Fitting a minibinder to a DUF5666 domain

A binding site that mixes nonpolar rings with charged side chains poses two problems at once. The rings offer surface to bury, while any charged group covered along with them gives up water and needs a new partner. The target here, a DUF5666 domain-containing protein from Pseudomonadota, presented such a site, with a proline-rich loop lying beside arginine, lysine and glutamate side chains.

The target sequence was: MPLFPIARVAAGFAMSTLLAATAAAHHGWSWADEDQMRLTGVVKQVVVAPPHPYLEVQTQNDGLWRVELGNPSQTRESGFNETSAKAGQSIVATGNRARDHAEKRMKAVQVSVDGKTYDIYPDRIRR

The starting minibinder, 79 residues long, was: MISDLSERDLRLLRRFIEEMLRHGPDSAAARAAMEAVIEEGESPDVRDFALDWREGEADDLDWARETLRLAREELRRRQ

A model of the two together, with the target as the first chain:
């Protein structure tokens, strides 16, 4: 059953997931897994710059991770800004890992820096 | 970081933001450029930028203008 763009089995899933397309119509997390994980480490860098804000987090045994934050409005609504973290602080990030596990990258829904918590995407925090 | 993006991604951002600023984010031209970013963008950051506008979650035109300025500068630097 071709869904896109016409007869190609590129759409060849079992009968469209469009019934519950609400999640699929959400913004750009198609590059990330739906399961959430926790990442613990030390802030290496804070980048509040175009095109999107992110952190670099050094883990003890799993290398350097890129932790993507929300767009400026989402990030600001959480209370997180470029003074909320600096290199050397402890951080716990909860979020969705990139589907390509060769990349050490995640989309954060919550971060906690030295015990202060910022809910970047409150409605998407699981567990 | 803009300096980490491919030339393709820089051109996609430039086009989308230029159309959005010129004709408005809801114009047919801006929407077509937005979809091109989403479908053809290489970096998650670039795709997320456009998706935020498509989903109605982005409203920060100053951020968009700064992104455009930096993309233009980087494209010039690489020429």
């Amino acid at each position: 059953m071709p869904l896109f763009p016409i007869a190609r089995v590129a759409a060849g899933f079992a009968m469209s997931t469009l019934l519950a397309a609400t999640a699929a119509a959400h913004h750009g997390w198609s590059w990330a897994d739906e399961d959430q994980m926790r990442l613990t480490g030390v802030v290496k860098q804070v980048v509040v710059a175009p095109p999107h804000p992110y952190l670099e987090v050094q883990t003890q045994n799993d290398g350097l991770w890129r932790v993507e934050l929300g767009n400026p409005s989402q990030t600001r609504e959480s209370g997180f800004n470029e003074t909320s973290a600096k290199a050397g602080q402890s951080i716990v990030a909860t979020g969705n890992r990139a589907r390509d596990h060769a990349e050490k990258r995640m989309k954060a829904v919550q971060v906690s820096v030295d015990g202060k918590t910022y809910d970047i995407y409150p409605d998407r925090i699981r567990r | 970081m803009i300096s980490d993006l491919s030339e393709r991604d820089l051109r996609l951002l430039r086009r989308f933001i230029e159309e959005m600023l010129r004709h408005g984010p809801d114009s047919a031209a801006a929407r077509a450029a937005m979809e091109a970013v989403i479908e053809e963008g290489e970096s998650p950051d670039v795709r997320d930028f456009a998706l935020d506008w498509r989903e109605g979650e982005a409203d920060d035109l100053d951020w968009a203008r700064e992104t455009l300025r930096l993309a233009r500068e980087e494209l010039r630097r690489r020429q």

All structures and outcomes described here were computed, so every statement about binding is a prediction with no measurement behind it.

In the starting model, the binder's N-terminal loop and fourth helix gathered around target P50 and P51, while its third helix carried aspartates toward target H52, R66 and K107. Each design was compared with the baseline, meaning the best sequence up to that point. Residues belong to the binder unless identified as the target's.

The first design, W63L, scored far below the starting baseline. In the fourth helix, W63 had rested against target A49, P50, P51, P53 and P72 and formed a hydrogen bond to the backbone of target P51. With leucine there, the binder could not be placed reliably. An indole offers proline rings a broad face and carries an NH donor, and leucine probably failed because it supplies neither.

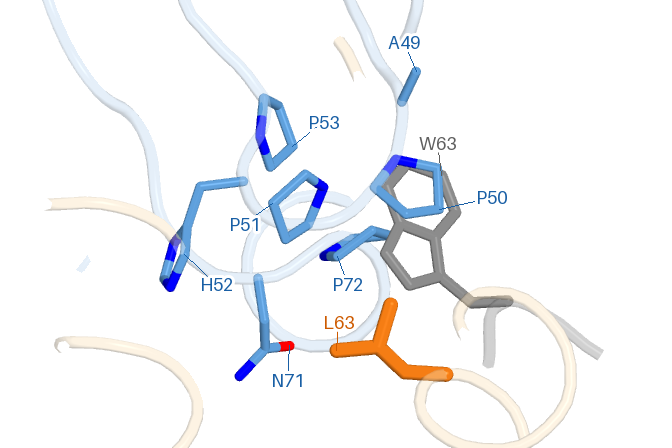
W63L is shown with the old side chain in gray, the new one in orange, and target residues including P50, P51 and P72 in blue. Each close-up shows one of several predicted models, with close polar atoms joined by dashes; the text counts only contacts that most of the models share.

With E55K+D60L, the modelled interaction became much weaker. E55 in the third helix had only grazed target A25, and D60 in the following loop lay at the fringe of target P72 and R76. No dependable binding arrangement emerged for the variant. Losing acidic groups near a site rich in basic residues may have mattered, but these faint contacts did not explain so large a decline.

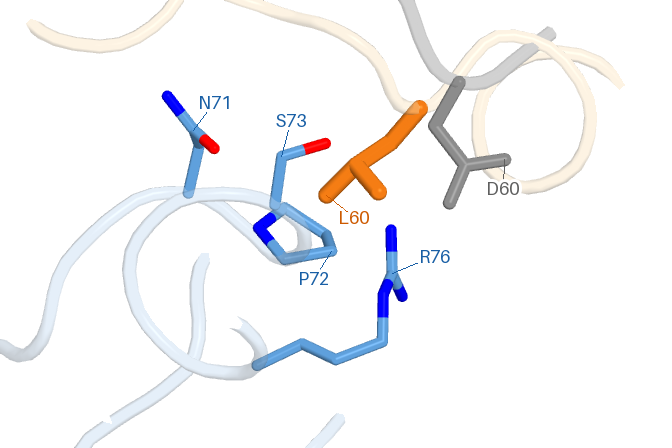
D60L is shown near target P72, S73 and R76, with the variant laid onto the earlier pose.

M20L scored above the baseline and was carried forward. Neither side chain at this first-helix position made a persistent contact with the target. Elsewhere, D48 stopped packing against target H52, and W63 against target P53. The contacts did not account for the gain, although leucine may have suited the binder's own fold better.

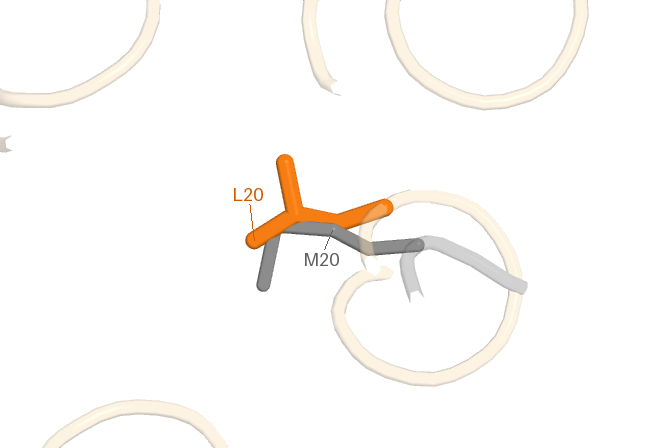
M20L is shown with no target residue near enough to draw.

The D52V design was expected to be a much weaker binder than this new baseline. From the third helix, D52 had formed hydrogen bonds to target H52 and N71. Valine still touched target N71 but could not supply those bonds, and the links from R47, E57 and D59 to target S30, R124 and S73, respectively, also disappeared. The aspartate seemed to hold a wider polar network in register.

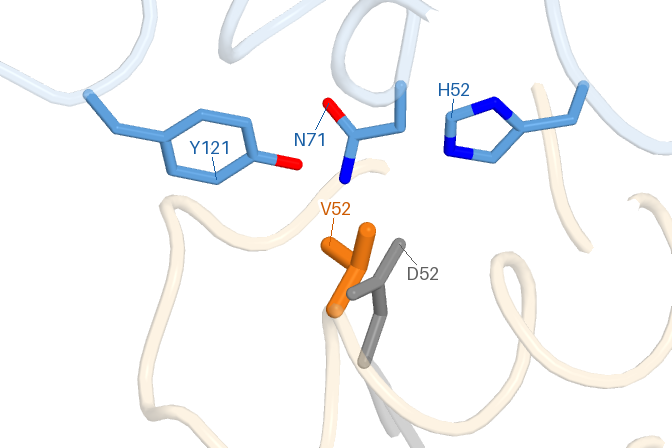
D52V is shown beside target H52, N71 and Y121.

E57Y weakened the modelled interaction. In the loop after the third helix, E57 had made a salt bridge with target R124. Tyrosine spread across target Q74, Y121, D123 and R124, hydrogen bonding to the latter pair, while its backbone bonded to target N71. The broader contact apparently did not make up for the lost negative charge.

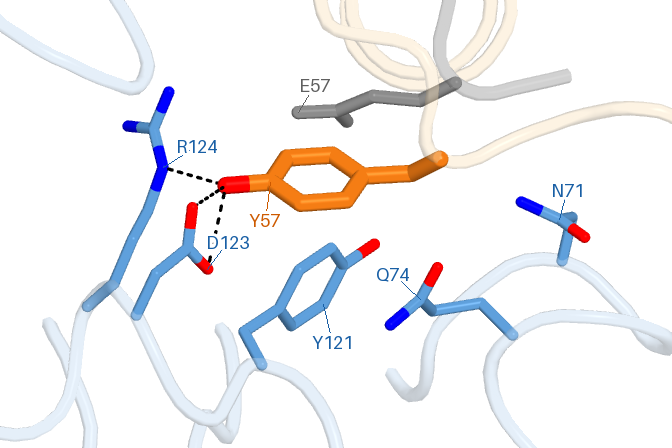
E57Y is shown among target N71, Q74, Y121, D123 and R124.

D52I scored far below the baseline. Isoleucine leaned on target H52 without reproducing the aspartate's hydrogen bonds to target H52 and N71, and D48 lost its salt bridge to target K107. As with valine, a branched hydrocarbon probably left polar groups covered but poorly partnered.

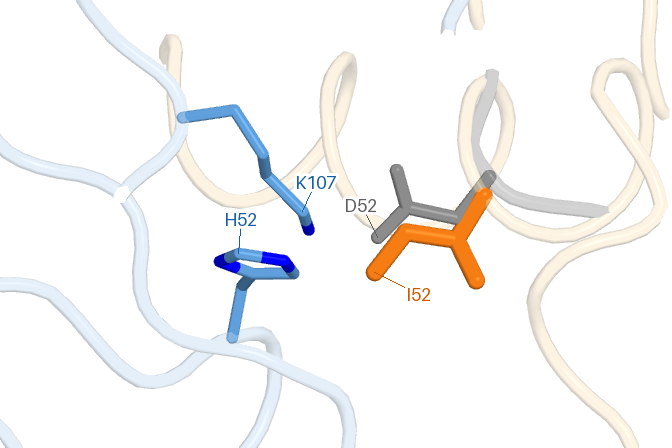
D52I is shown near target H52 and K107, with the old binder laid onto the new pose.

A58L was predicted to give a weaker binder. This loop alanine had scarcely reached target N71, whereas leucine packed against it. Meanwhile, neighbouring D59 lost its hydrogen bond to target S73, and W63 lost contact with target V48. The extra bulk may have nudged the loop out of position.

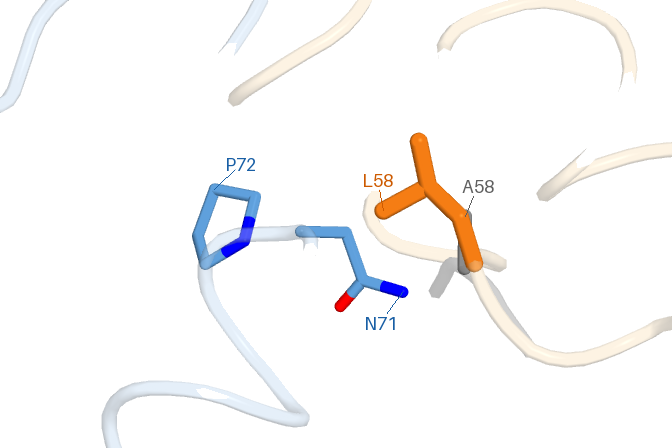
A58L is shown next to target N71 and P72.

L51Q strengthened the modelled interaction and joined M20L in the baseline. Leucine in the third helix had lain against target W29. Glutamine preserved that contact and added a hydrogen bond to the backbone of target G28, although M1 parted from target V47. Its advantage plausibly came from combining methylene groups that can rest on a ring with an amide that can pair with an exposed loop.

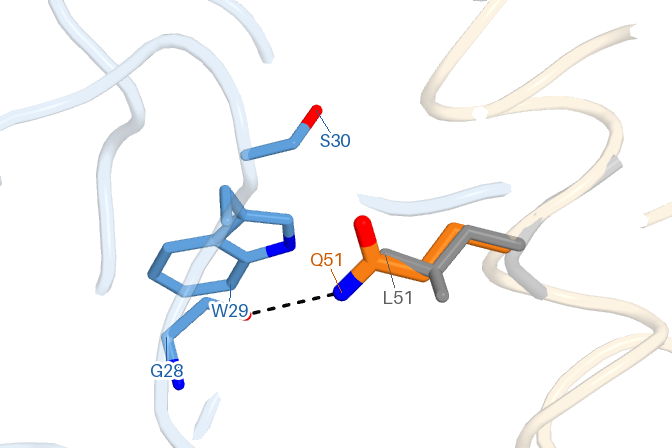
L51Q is shown alongside target G28, W29 and S30.

D45S+D48S scored above the baseline, and both replacements were kept. In the third helix, D45 had made salt bridges with target R66 and R105 but also sat near the like charge of target E68. D48 had paired with target K107 and hydrogen bonded to target W31. Afterward, S45 touched target P51 and bonded to target R66, while S48 touched target H52 and bonded to target E68 and R105. Small hydroxyl side chains, able to donate and accept hydrogen bonds, may suit this patch of mixed charge better than carboxylates do. The binder also shifted, bringing L13 onto target P51 and P44 onto target R66. Neither serine was tested alone, so the gain belonged to the pair.

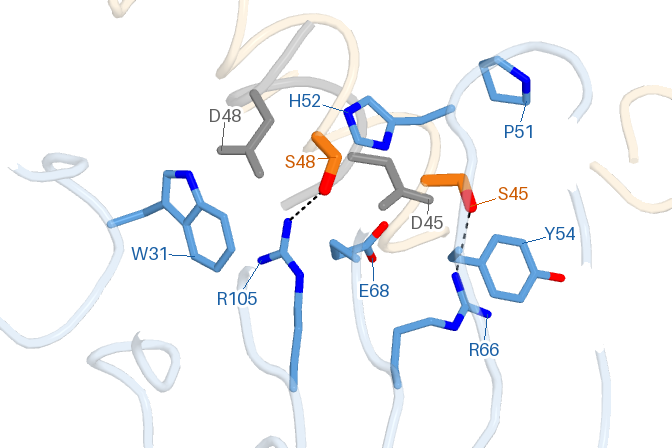
D45S+D48S is shown with target residues including P51, H52, R66, E68 and R105.

E57M made the modelled interaction much weaker. In the shifted baseline, E57 formed a salt bridge with target K107 and hydrogen bonds with target W29, N71 and Y121. Methionine kept the backbone bond to target N71 and lay against target W29, Y121 and R124, but the side chain's polar links were gone. Together with the tyrosine result, this suggested that the position needed its carboxylate more than additional packing.

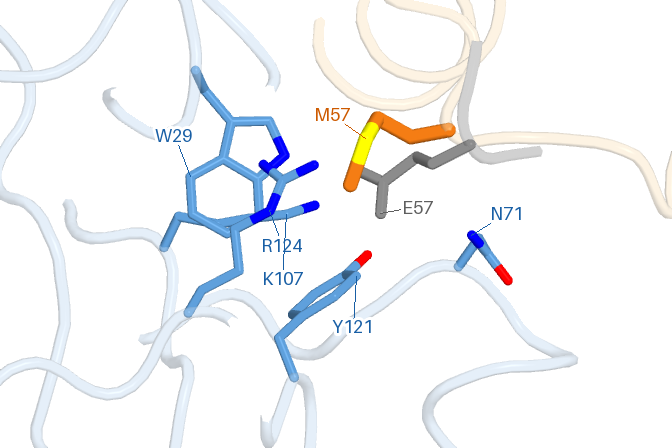
E57M is shown among target W29, N71, K107, Y121 and R124.

The S45E+R47A design scored far below the baseline. Glutamate at 45 made a salt bridge with target R66 and a hydrogen bond with target Y54, while alanine at 47 gave up the arginine's salt bridge to target E103. Hydrogen bonds from Q51 and the P44 backbone to target R105 were also lost. Either replacement in this stretch of the third helix could have been responsible.

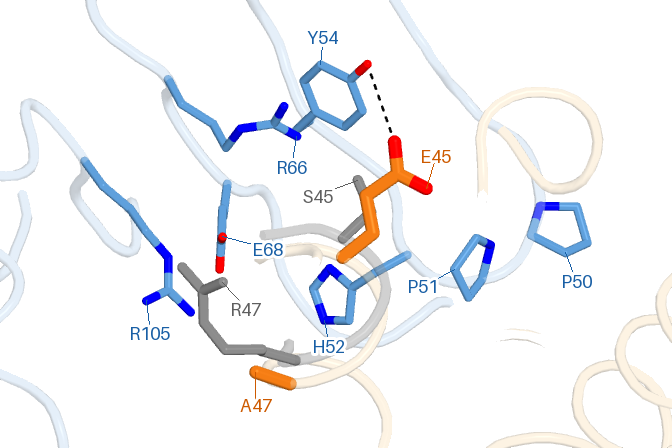
S45E+R47A is shown with target residues including P51, Y54, R66 and R105.

D52N was expected to bind more weakly than the baseline. D52 now had a salt bridge to target K107 as well as its hydrogen bond to target H52. Asparagine hydrogen bonded to both but lacked the charge. The decline was milder than those of valine and isoleucine on an earlier baseline, consistent with polarity doing part of the job and charge adding to it.

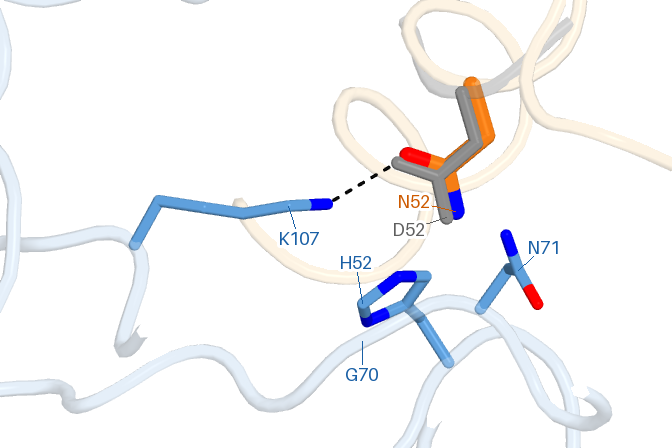
D52N is shown beside target H52, G70, N71 and K107.

With P44E+S45D, the modelled interaction grew weaker. Both new acids formed salt bridges with target R66, but E44 lay near the like charge of target E103 and lacked the proline's backbone hydrogen bond to target R105. The effects could not be separated, though a design with an acid at 45 had again fared worse than one with serine.

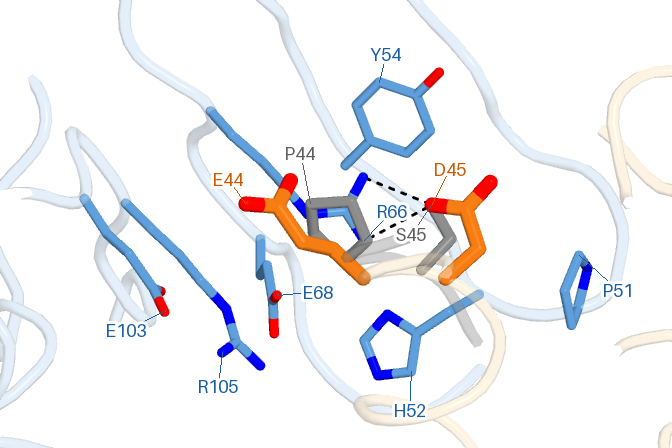
P44E+S45D is shown with target residues including Y54, R66, E68, E103 and R105.

E66M scored about level with the baseline and was not adopted. The glutamate in the fourth helix had just brushed target P50, and methionine settled against it. Extra nonpolar contact apparently added little at a proline already covered by I2, W63, T67 and L70.

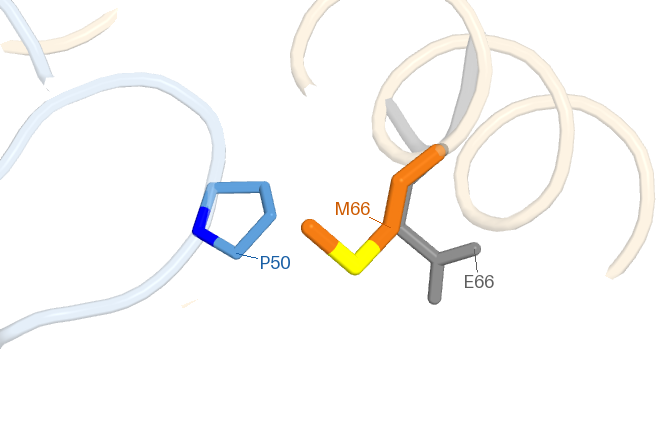
E66M is shown next to target P50.

E55I+E66P was predicted to be a much weaker binder. In this baseline, E55 rested on target W29 and hydrogen bonded to the side chain and backbone of target S30. Isoleucine retained only the contact with the ring. Proline at 66 had no lasting target contact and, lacking a backbone NH, may have distorted the fourth helix. Lost hydrogen bonds and a disturbed helix were both plausible causes.

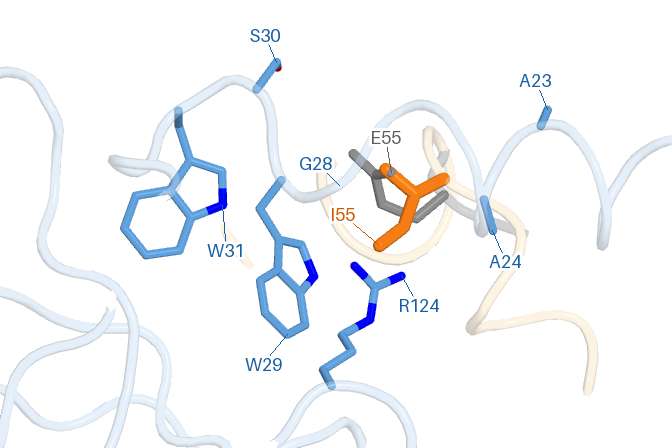
E55I is shown with target residues including G28, W29, S30 and W31.

E55K+E57P scored far below the baseline. Lysine at 55 lost the contacts with target W29 and S30 and brought a positive charge near target R124. Proline at 57 kept none of the glutamate's links to target W29, N71, K107 and Y121. The result fitted a preference for acids in this region without showing how much each replacement cost.

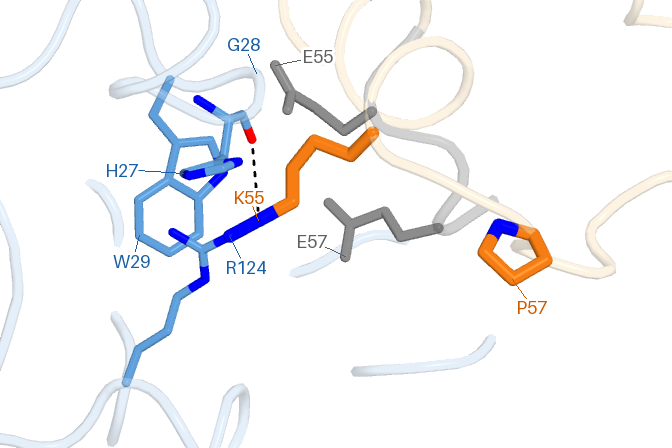
E55K+E57P is shown near target H27, G28, W29 and R124, with the old binder laid onto the new pose.

V46Y greatly weakened the modelled interaction. Valine in the third helix had made only glancing contact with target P51, and tyrosine packed against it. I2 also reached that proline, but L5 left it, and the P44 backbone lost its bond to target R105. The large ring may have crowded the binder's packing around the target loop.

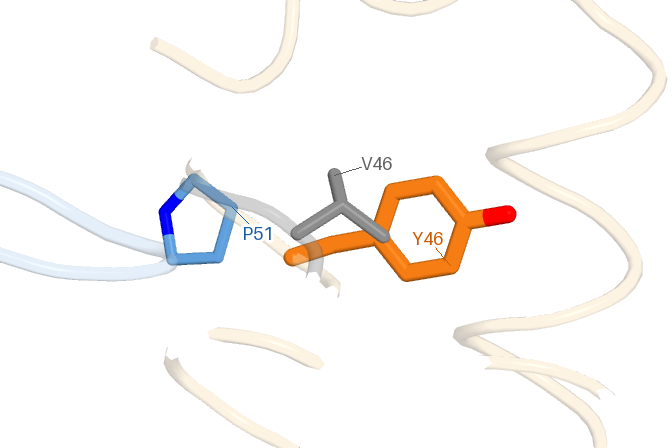
V46Y is shown beside target P51.

E35Y left the modelled interaction essentially unchanged, and the baseline stood. Neither glutamate nor tyrosine at this second-helix position engaged the target consistently, which probably explained why so different a side chain was tolerated.

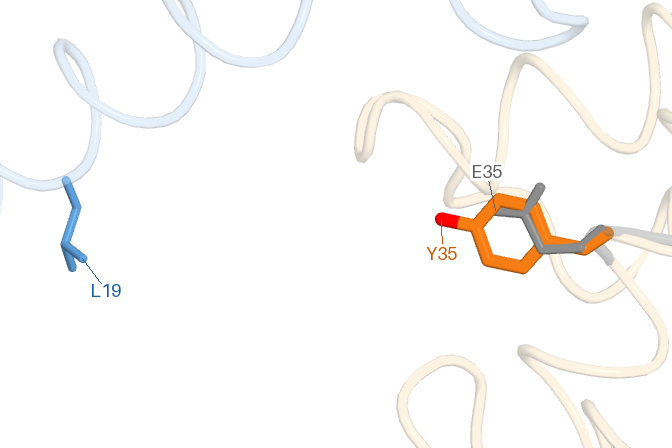
E35Y is shown with target L19.

The V46N+E55G design was expected to be a much weaker binder. Asparagine, like valine, hardly reached target P51, while glycine surrendered the contacts with target W29 and S30. The binder moved, and L5 and L13 came away from target P51. Both new residues also tend to be poor helix formers, so the cause could have lain in the third helix itself as well as at the interface.

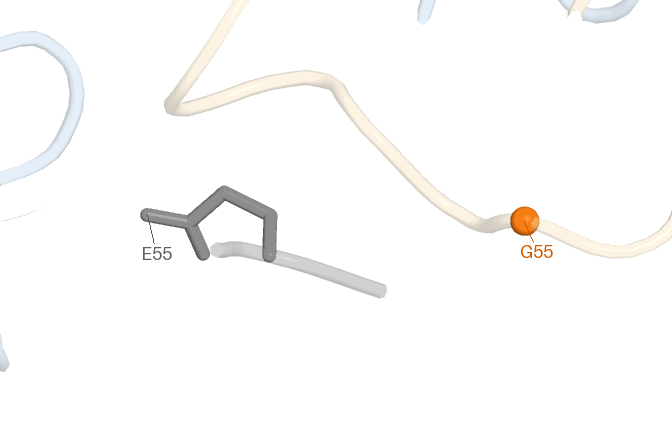
E55G is shown with the old binder laid onto the new pose and no target residue near enough to draw.

The best design overall carried M20L+D45S+D48S+L51Q. It scored far above the starting binder, and its interface was predicted with confidence.

Its sequence was: MISDLSERDLRLLRRFIEELLRHGPDSAAARAAMEAVIEEGESPSVRSFAQDWREGEADDLDWARETLRLAREELRRRQ

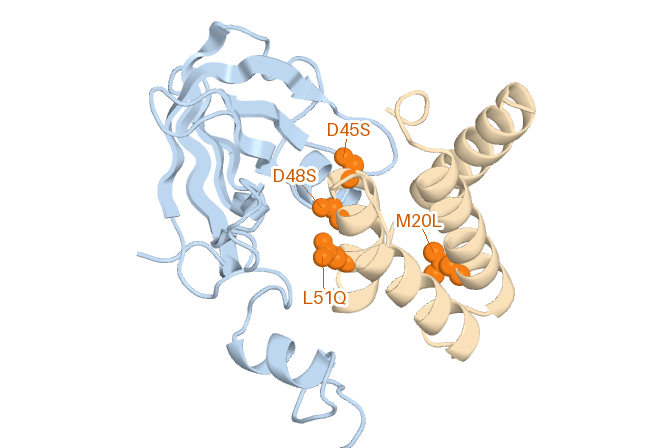
The whole final complex is shown with the target in pale blue, the binder in pale orange, and the side chains that differ from the start as orange spheres.

The predictions favored a binder that met the target's prolines with nonpolar side chains and its charged surface with well-placed polar ones. Around target P50 and P51, this meant tryptophan at 63, supported by I2, L5, L13, F49, T67 and L70. Near target N71 and K107, it meant carboxylates, with aspartate at 52 and glutamate at 57. Glutamate at 55 also appeared useful against target W29 and S30, although it was never replaced alone. At the mixed charges of target R66, E68 and R105, the models preferred small, neutral serines at 45 and 48 as a pair. They also preferred glutamine at 51, which ultimately hydrogen bonded to target W31 and R105, and leucine at 20, away from the interface.

The predictions disfavored shrinking W63 to leucine, removing the charge at 52 or 57, and adding bulk at 46 or 58. Paired replacements that returned an acid to 45 or put proline in the fourth helix also fared poorly. On this target, additional packing did not improve a design when it came at the expense of existing hydrogen bonds and salt bridges.